Q: The target is an antibiotic biosynthesis monooxygenase from Sulfolobaceae: MVSAIITYKVKSEKIKDFEEKAMAMIGLLRKNAKGLNDIKLYRNVEDFTEYIIYMEWENITELMEFPFYSYFKDIMEYGSKNVLIEKPKLRILG

The starting nanobody, numbered sequentially along its chain, is: QVQLVESGGGLVQPGRSLRLSCAASGYTIDDEIMAWYRQAPGKQRELVASILGQIYTRYADSVKGRFTISRDNGKNTVYLQMNSLKPEDTAVYYCNVALWNYWGQGTQVTVSS

Computed backbone of the complex, before any changes:
């Protein structure tokens, strides 16, 4: 069992777009990702442009694979160009 | 401004080795999942290897045992050591930051007699 978070910083005018894309990504991961045990989206109530996606994976190998799924790549291509202020930050929690 | 610059490609004979480098600038890659992809003419881009931290590595079946991905965080650089090269390894090799979906410009590797 491996827990991880990804922190996102979102353009203030793109909040609705981010939430739509994030929920679509989460739906696809729940349906298709091998070894995904839990995934949740959180927003910082003190800074509405900051989000965390929390994940629990069966093992580190399966966590390493999800960024290479074609649908994740497609969503991140859109996000990097249109939605995000900066590169998402990954942190492995243990 | 983030840049990934690949180098180390070239023309080599089958059975020889090459070492590719991917130097990052504009941010630190220490905690990134980094990857090498390749694309041969007329084919889809394929994942070759990925690395998280210093020891968590993954490889395509076609390169296992021959290629090694590594990183030097002090130089902000990722490497691909390619041994026992075969003609089917001929491709443009790209470095990638997985979570950002950011790509370098690529370096050509040609394995030919």
């Amino acid at each position: 069992m491996v827990s991880a978070i990804i922190t996102y910083k979102v353009k203030s005018e793109k909040i609705k777009d981010f939430e739509e894309k994030a929920m679509a990504m989460i739906g696809l991961l729940r349906k298709n990702a091998k070894g995904l045990n839990d995934i949740k989206l959180y927003r910082n109530v003190e800074d509405f442009t900051e989000y965390i996606i929390y994940m629990e994976w069966e093992n580190i190998t399966e966590l390493m694979e999800f960024p290479f799924y074609s649908y994740f790549k497609d969503i991140m291509e859109y996000g990097s160009k249109n939605v995000l202020i900066e590169k998402p930050k990954l942190r492995i929690l243990g | 401004q983030v840049q990934l610059v690949e180098s180390g490609g070239g023309l080599v004979q089958p059975g020889r080795s090459l070492r590719l480098s991917c130097a990052a600038s504009g941010y630190t890659i220490d905690d990134e999942i980094m990857a090498w992809y390749r694309q041969a003419p007329g084919k889809q881009r394929e994942l070759v290897a990925s690395i998280l931290g210093q020891i968590y590595t993954r490889y395509a079946d076609s390169v296992k045992g021959r290629f090694t991905i590594s990183r030097d965080n002090g130089k902000n650089t990722v490497y691909l050591q390619m041994n026992s090269l075969k003609p089917e390894d001929t491709a443009v090799y790209y470095c990638n930051v997985a979570l950002w979906n950011y790509w370098g410009q690529g370096t050509q590797v040609t394995v030919s007699s």

A: All structures and binding effects here are predictions from modelled interfaces, not measurements.

Q: What does mutating the nanobody's tyrosine 102 to isoleucine do?

A: It is predicted to be neutral. Neither side chain at this CDR3 position keeps up a contact with the target, so the starting design remains the reference, the best design so far.

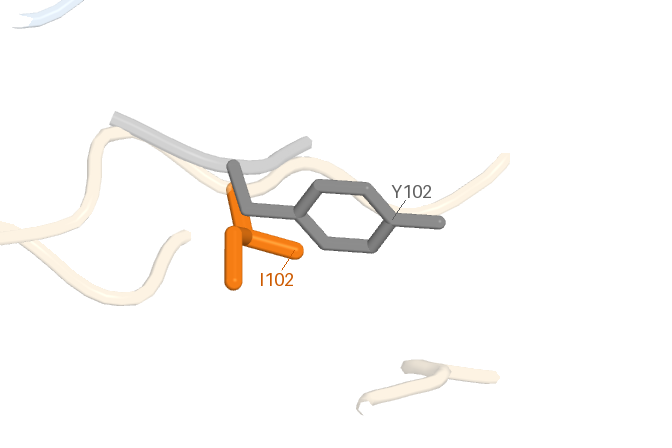
Tyrosine 102 to isoleucine, with the old side chain gray and the new one orange; target residues, blue in the close-ups, are too distant to appear here. In every panel, a dashed line is a polar contact in that particular model; the discussion ignores those that don't recur across predictions.

Q: What about leucine 52 to alanine, in CDR2?

A: Predicted affinity decreases. Leu52 lies against Ile60 and Met64 on a target helix, whereas alanine reaches only Met64. Its methyl group is probably too small to cover this hydrophobic patch.

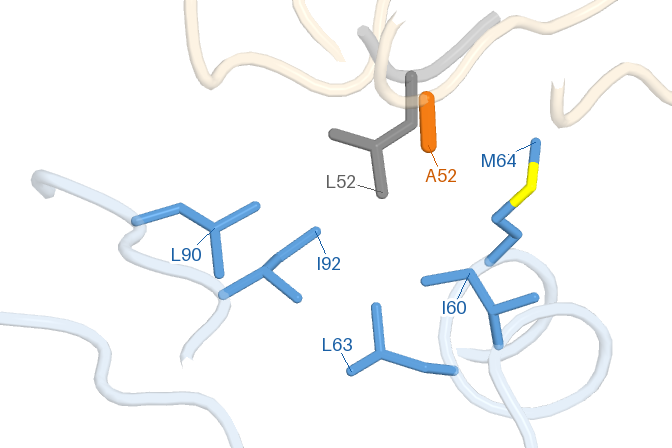
Leucine 52 to alanine, near the target's Ile60, Leu63 and Met64.

Q: Suppose one variant combines tyrosine 27 to proline, serine 50 to isoleucine, arginine 58 to histidine and tryptophan 100 to asparagine?

A: That brings a large predicted loss. Pro27 gives up the contact with the target's Lys87, and His58 has a hydrogen bond to Glu65 where arginine had a salt bridge. Trp100 spreads over the target's Ser80, Leu84, Glu86, Lys87 and Pro88, but the small, polar asparagine keeps only Lys87. Ile50 adds contacts with the target's Met64 and Glu65, apparently too little to compensate. No single mutation can be assigned the blame.

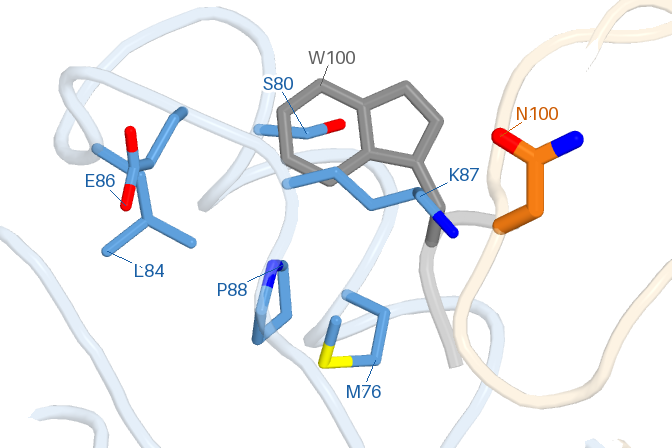
Tryptophan 100 to asparagine, with the target's Ser80, Leu84, Lys87 and Pro88.

Q: How does leucine 52 to arginine compare with the reference?

A: It ranks worse. Arginine keeps the target's Met64 and reaches Ile92 but loses Ile60. The nanobody's Arg58 also comes away from Met64, and its Leu99 from Phe66. Length alone seems insufficient, perhaps because a charged tip suits these nonpolar neighbors poorly.

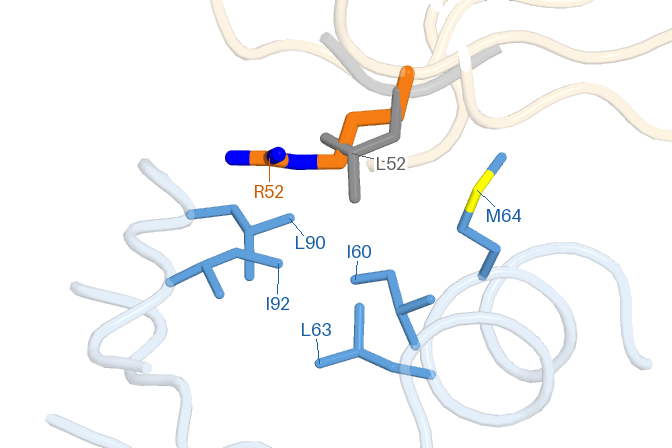
Leucine 52 to arginine, beside the target's Ile60, Met64 and Ile92.

Q: And arginine 58 to isoleucine?

A: Predicted affinity is about the same, and the reference stands. Isoleucine in this CDR2 position still touches the target's Thr61 and Glu65, but lacks the Met64 contact and the salt bridge to Glu65. That ion pair may be worth little overall, as often happens when charges must shed water to meet.

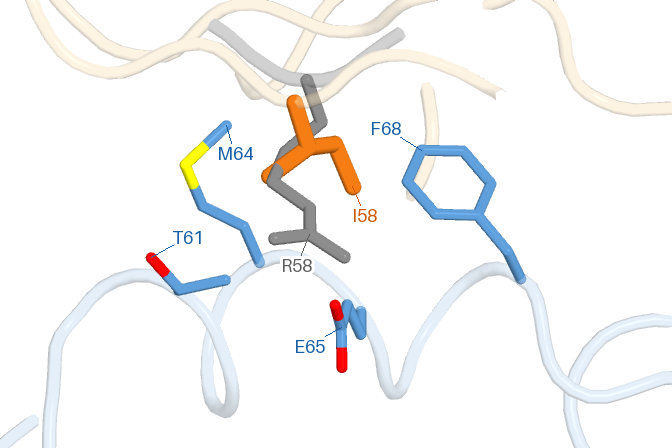
Arginine 58 to isoleucine, facing the target's Thr61, Met64 and Glu65.

Q: What happens with alanine 35 to leucine, in CDR1?

A: The mutation is predicted to diminish binding. Ala35 is among the nanobody residues that cradle the target's Phe68. Leucine only grazes that ring, and the nanobody's Ile33, Tyr37 and Ala98 all lose touch with it. The likely explanation is that alanine leaves room for the ring, while leucine crowds it out.

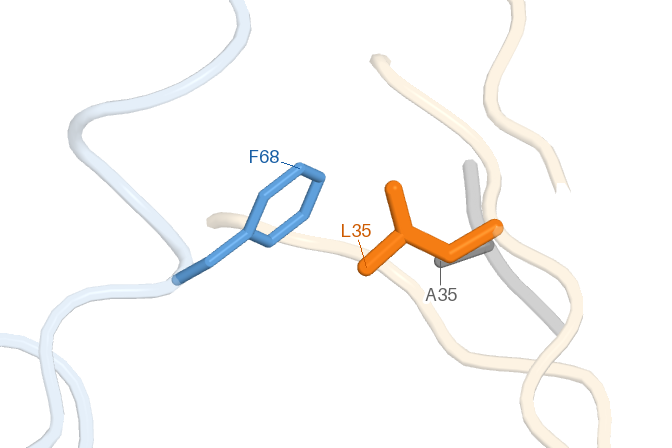
Alanine 35 to leucine, next to the target's Phe68.

Q: How about tyrosine 56 to methionine, arginine 58 to histidine, tryptophan 100 to tyrosine and asparagine 101 to tryptophan together?

A: The combination is predicted to be deleterious. Met56 preserves the contact with the target's Ile60, while His58 retains only a hydrogen bond to Glu65. In CDR3, Trp101 takes over much of the target surface that Trp100 covered, including Ser80, Glu86 and Pro88, but Asn101's contacts with Lys73 and Met76 go. Tyr100 touches the target's Lys87 and makes a backbone hydrogen bond to Lys73. The loop appears to rearrange, though the individual effects cannot be separated.

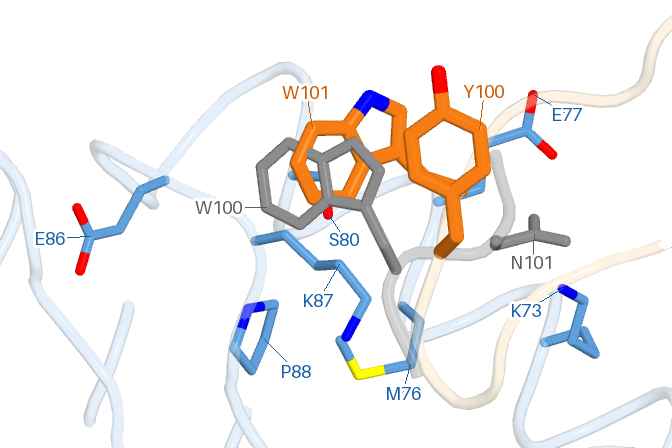
Asparagine 101 to tryptophan and tryptophan 100 to tyrosine, near the target's Lys73, Met76, Ser80 and Lys87.

Q: What comes of aspartate 31 to valine, isoleucine 33 to glutamate, leucine 52 to asparagine and asparagine 101 to isoleucine?

A: This variant ranks far worse. No reliable bound arrangement emerges, so its contacts cannot be described. In the reference, Ile33 rests against the target's Met64, Phe68 and Leu90, and Leu52 against Ile60 and Met64. Putting charged or polar groups on that oily surface is a plausible cause, but the other mutations may contribute.

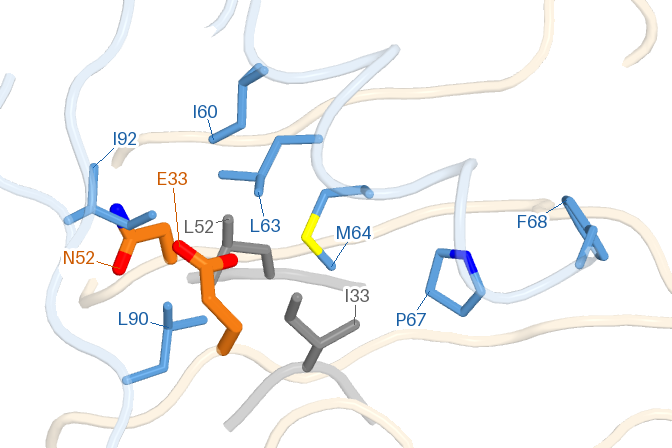
Isoleucine 33 to glutamate and leucine 52 to asparagine, with the target's Ile60, Met64, Phe68 and Leu90.

Q: What is the effect of leucine 52 to serine?

A: Predicted affinity decreases sharply. Like alanine, serine holds on to the target's Met64 and loses Ile60, and here the nanobody's Arg58 loses Met64 too. A hydroxyl among hydrophobic groups may add to the cost of being short. Alanine, arginine and serine all forfeit Ile60, which suggests that this contact matters.

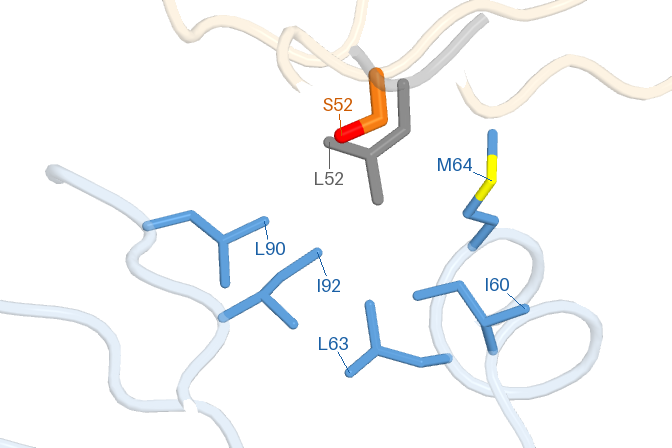
Leucine 52 to serine, near the target's Ile60 and Met64.

Q: And the adjacent position, glycine 53 to leucine?

A: It is predicted to boost binding, and this variant becomes the reference. Glycine makes no lasting contact, while leucine brushes the target's Ile60. Elsewhere, the nanobody's Ile33 gains Pro67 and its Glu32 loses Lys87. Leucine may extend the hydrophobic cover or restrain a flexible CDR2, but so light a touch does not fully explain the result.

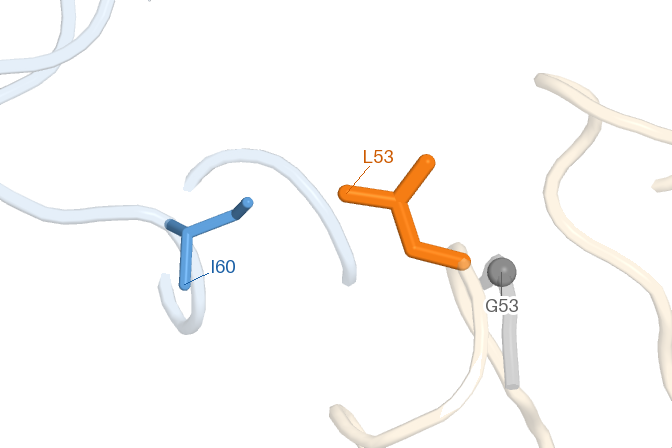
Glycine 53 to leucine, with the target's Ile60.

Q: With Leu53 in place, what does tyrosine 56 to histidine do?

A: It ranks about level with the reference, so Tyr56 stays. Either ring lies against the target's Ile60, which suggests that the smaller one is enough. The nanobody's Tyr27 picks up a hydrogen bond to Lys87, while its Arg58 loses Thr61.

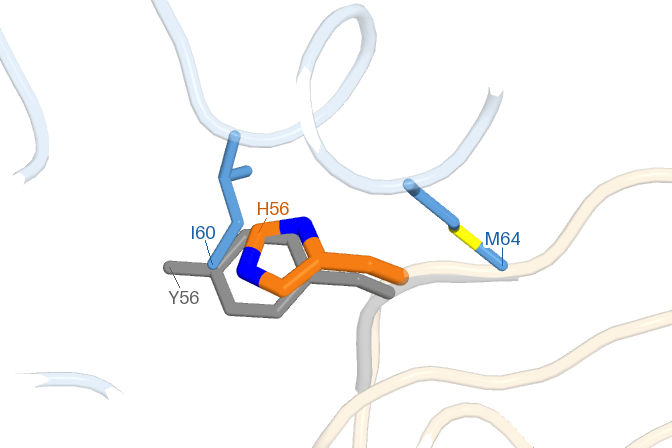
Tyrosine 56 to histidine, beside the target's Ile60 and Met64.

Q: Now take threonine 28 to aspartate, glutamine 54 to glutamate, isoleucine 55 to aspartate and tryptophan 100 to phenylalanine. How does that variant fare?

A: It gives a predicted gain, and all of these mutations pass into the new reference. Phe100 keeps the target's Pro88 but leaves the rest of tryptophan's site for Ile6, Lys89 and Leu90, a strand surface whose nonpolar parts suit a phenyl ring.

CDR1 also engages the target's Lys89. Asp28 touches it where threonine had no stable partner, Tyr27 lies against it and hydrogen-bonds to the Pro88 backbone, and Asp30 forms a backbone hydrogen bond with it. Positions 54 and 55 stay clear of the target before and after. The closer fit along this strand may explain the gain, but no one mutation can be credited.

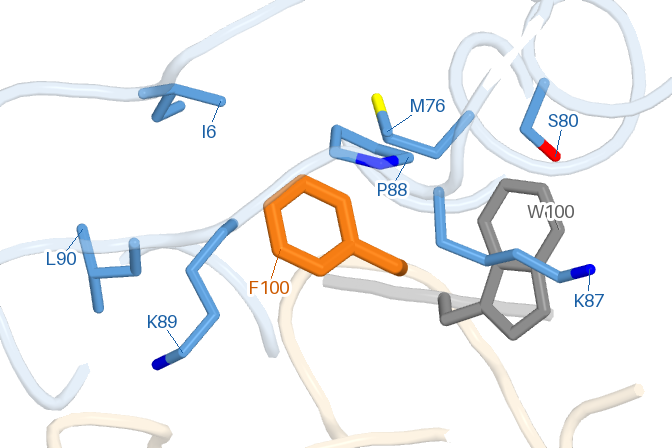
Tryptophan 100 to phenylalanine, among the target's Ile6, Pro88, Lys89 and Leu90.

Q: What does tyrosine 102 to isoleucine do in this background?

A: Here predicted affinity increases, and the variant becomes the reference. Position 102 now meets the target's Lys87 with either side chain, and contact with the target's Leu63 passes from the nanobody's Ile33 to Leu52. Isoleucine may fit the lysine's hydrocarbon stem better, although the contacts do not settle this. The same mutation was predicted to be neutral when this position was out of contact, so its value appears to depend on the background.

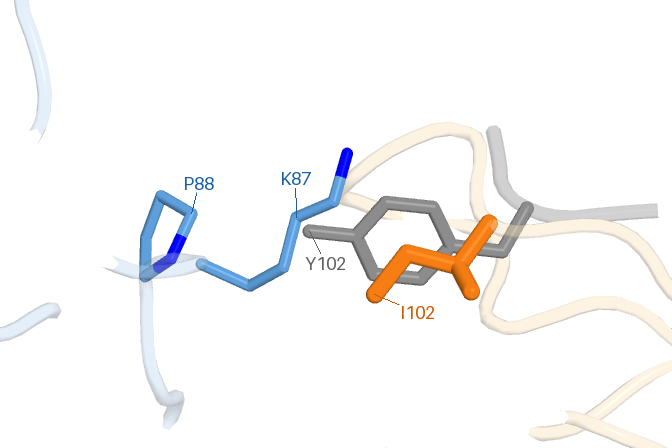
Tyrosine 102 to isoleucine, near the target's Lys87 and Pro88.

Q: What about leucine 99 to threonine, in CDR3?

A: The predicted effect is neutral, and Leu99 is kept. Threonine still meets the target's Phe66, Pro67 and Phe72 but no longer reaches Ile6 or Leu90. The nanobody's Phe100 also contacts those residues, which may make leucine's extra reach dispensable.

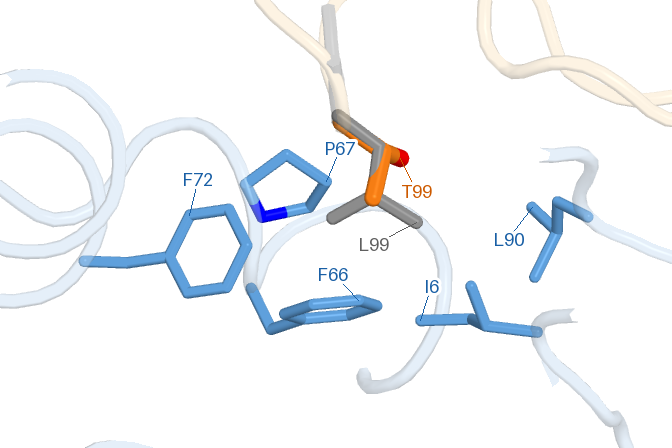
Leucine 99 to threonine, with the target's Ile6, Phe66, Pro67, Phe72 and Leu90.

Q: And glutamate 32 to valine, in CDR1?

A: The variant ranks far worse. In the reference, Glu32 lies along the target's Lys89 and Leu90, forming a salt bridge with the lysine and a hydrogen bond to the leucine's backbone. Valine makes neither bond and only skims Leu90. The nanobody's Tyr27 and Asp28 lose their hold on Lys89 as well, so the glutamate seems to anchor this part of the loop.

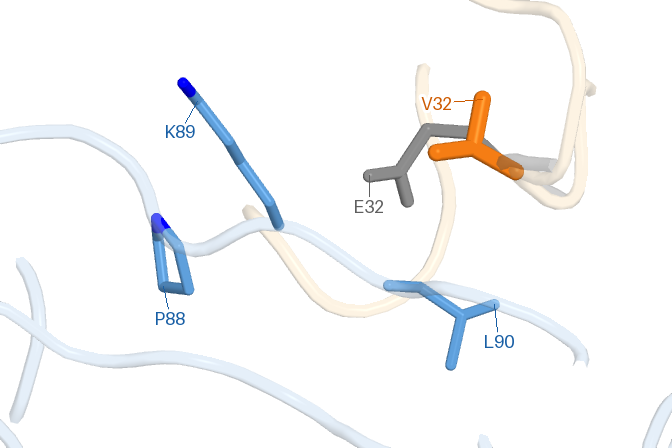
Glutamate 32 to valine, facing the target's Lys89 and Leu90.

Q: What follows from glutamate 32 to leucine, alanine 35 to isoleucine, leucine 52 to phenylalanine and isoleucine 102 to glutamate?

A: Together they are predicted to be strongly deleterious, and the complex cannot be modelled with confidence. The mutations remove the acid that pairs with the target's Lys89, add bulk beside Phe68, put a ring where leucine fits among Ile60, Leu63, Met64 and Ile92, and bring a charge next to Lys87. The first two echo earlier predicted losses, but each mutation's share is unknown.

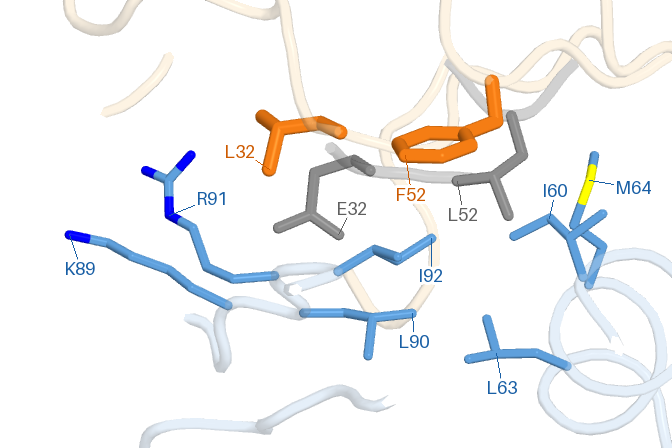
Leucine 52 to phenylalanine and glutamate 32 to leucine, with the target's Ile60, Met64, Lys89 and Ile92.

Q: Which design ranks best overall?

A: It carries threonine 28 to aspartate, glycine 53 to leucine, glutamine 54 to glutamate, isoleucine 55 to aspartate, tryptophan 100 to phenylalanine and tyrosine 102 to isoleucine. Its predicted affinity is far above the starting design's, and its interface is modelled with confidence.

Its sequence is: QVQLVESGGGLVQPGRSLRLSCAASGYDIDDEIMAWYRQAPGKQRELVASILLEDYTRYADSVKGRFTISRDNGKNTVYLQMNSLKPEDTAVYYCNVALFNIWGQGTQVTVSS

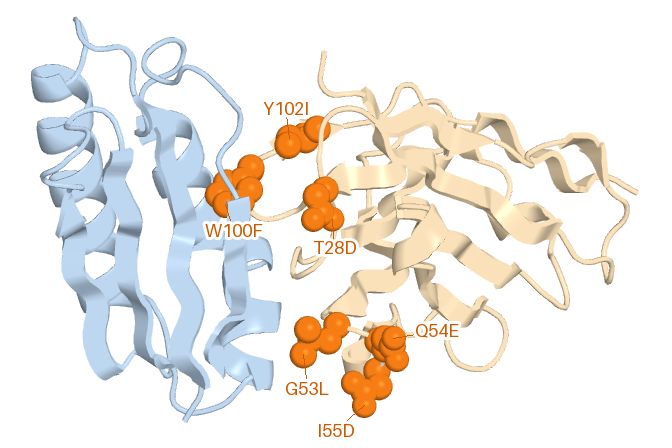
The whole final complex, with the target pale blue, the nanobody pale orange and the side chains that differ from the start as orange spheres.

Q: What does this target want from a binder?

A: The predictions favor hydrophobic cover for its helical face. That means leucine at nanobody position 52 against the target's Ile60 and Met64, another leucine at 53, and a small residue at 35 that leaves room for Phe68. Ile33 also lies on this face, though it is never mutated alone.

Along the target's stretch from Lys87 to Ile92, they favor glutamate at nanobody position 32 to pair with Lys89 and bond to the Leu90 backbone. Phe100 and Asp28 belong to the favored arrangement, although only as part of a group, and in that setting isoleucine at 102 is preferred beside Lys87.

Nanobody positions 56, 58 and 99 tolerate histidine, isoleucine and threonine respectively, in the backgrounds tried. The predictions argue against short or charged side chains at 52, bulk at 35, and a hydrophobic replacement for the acid at 32.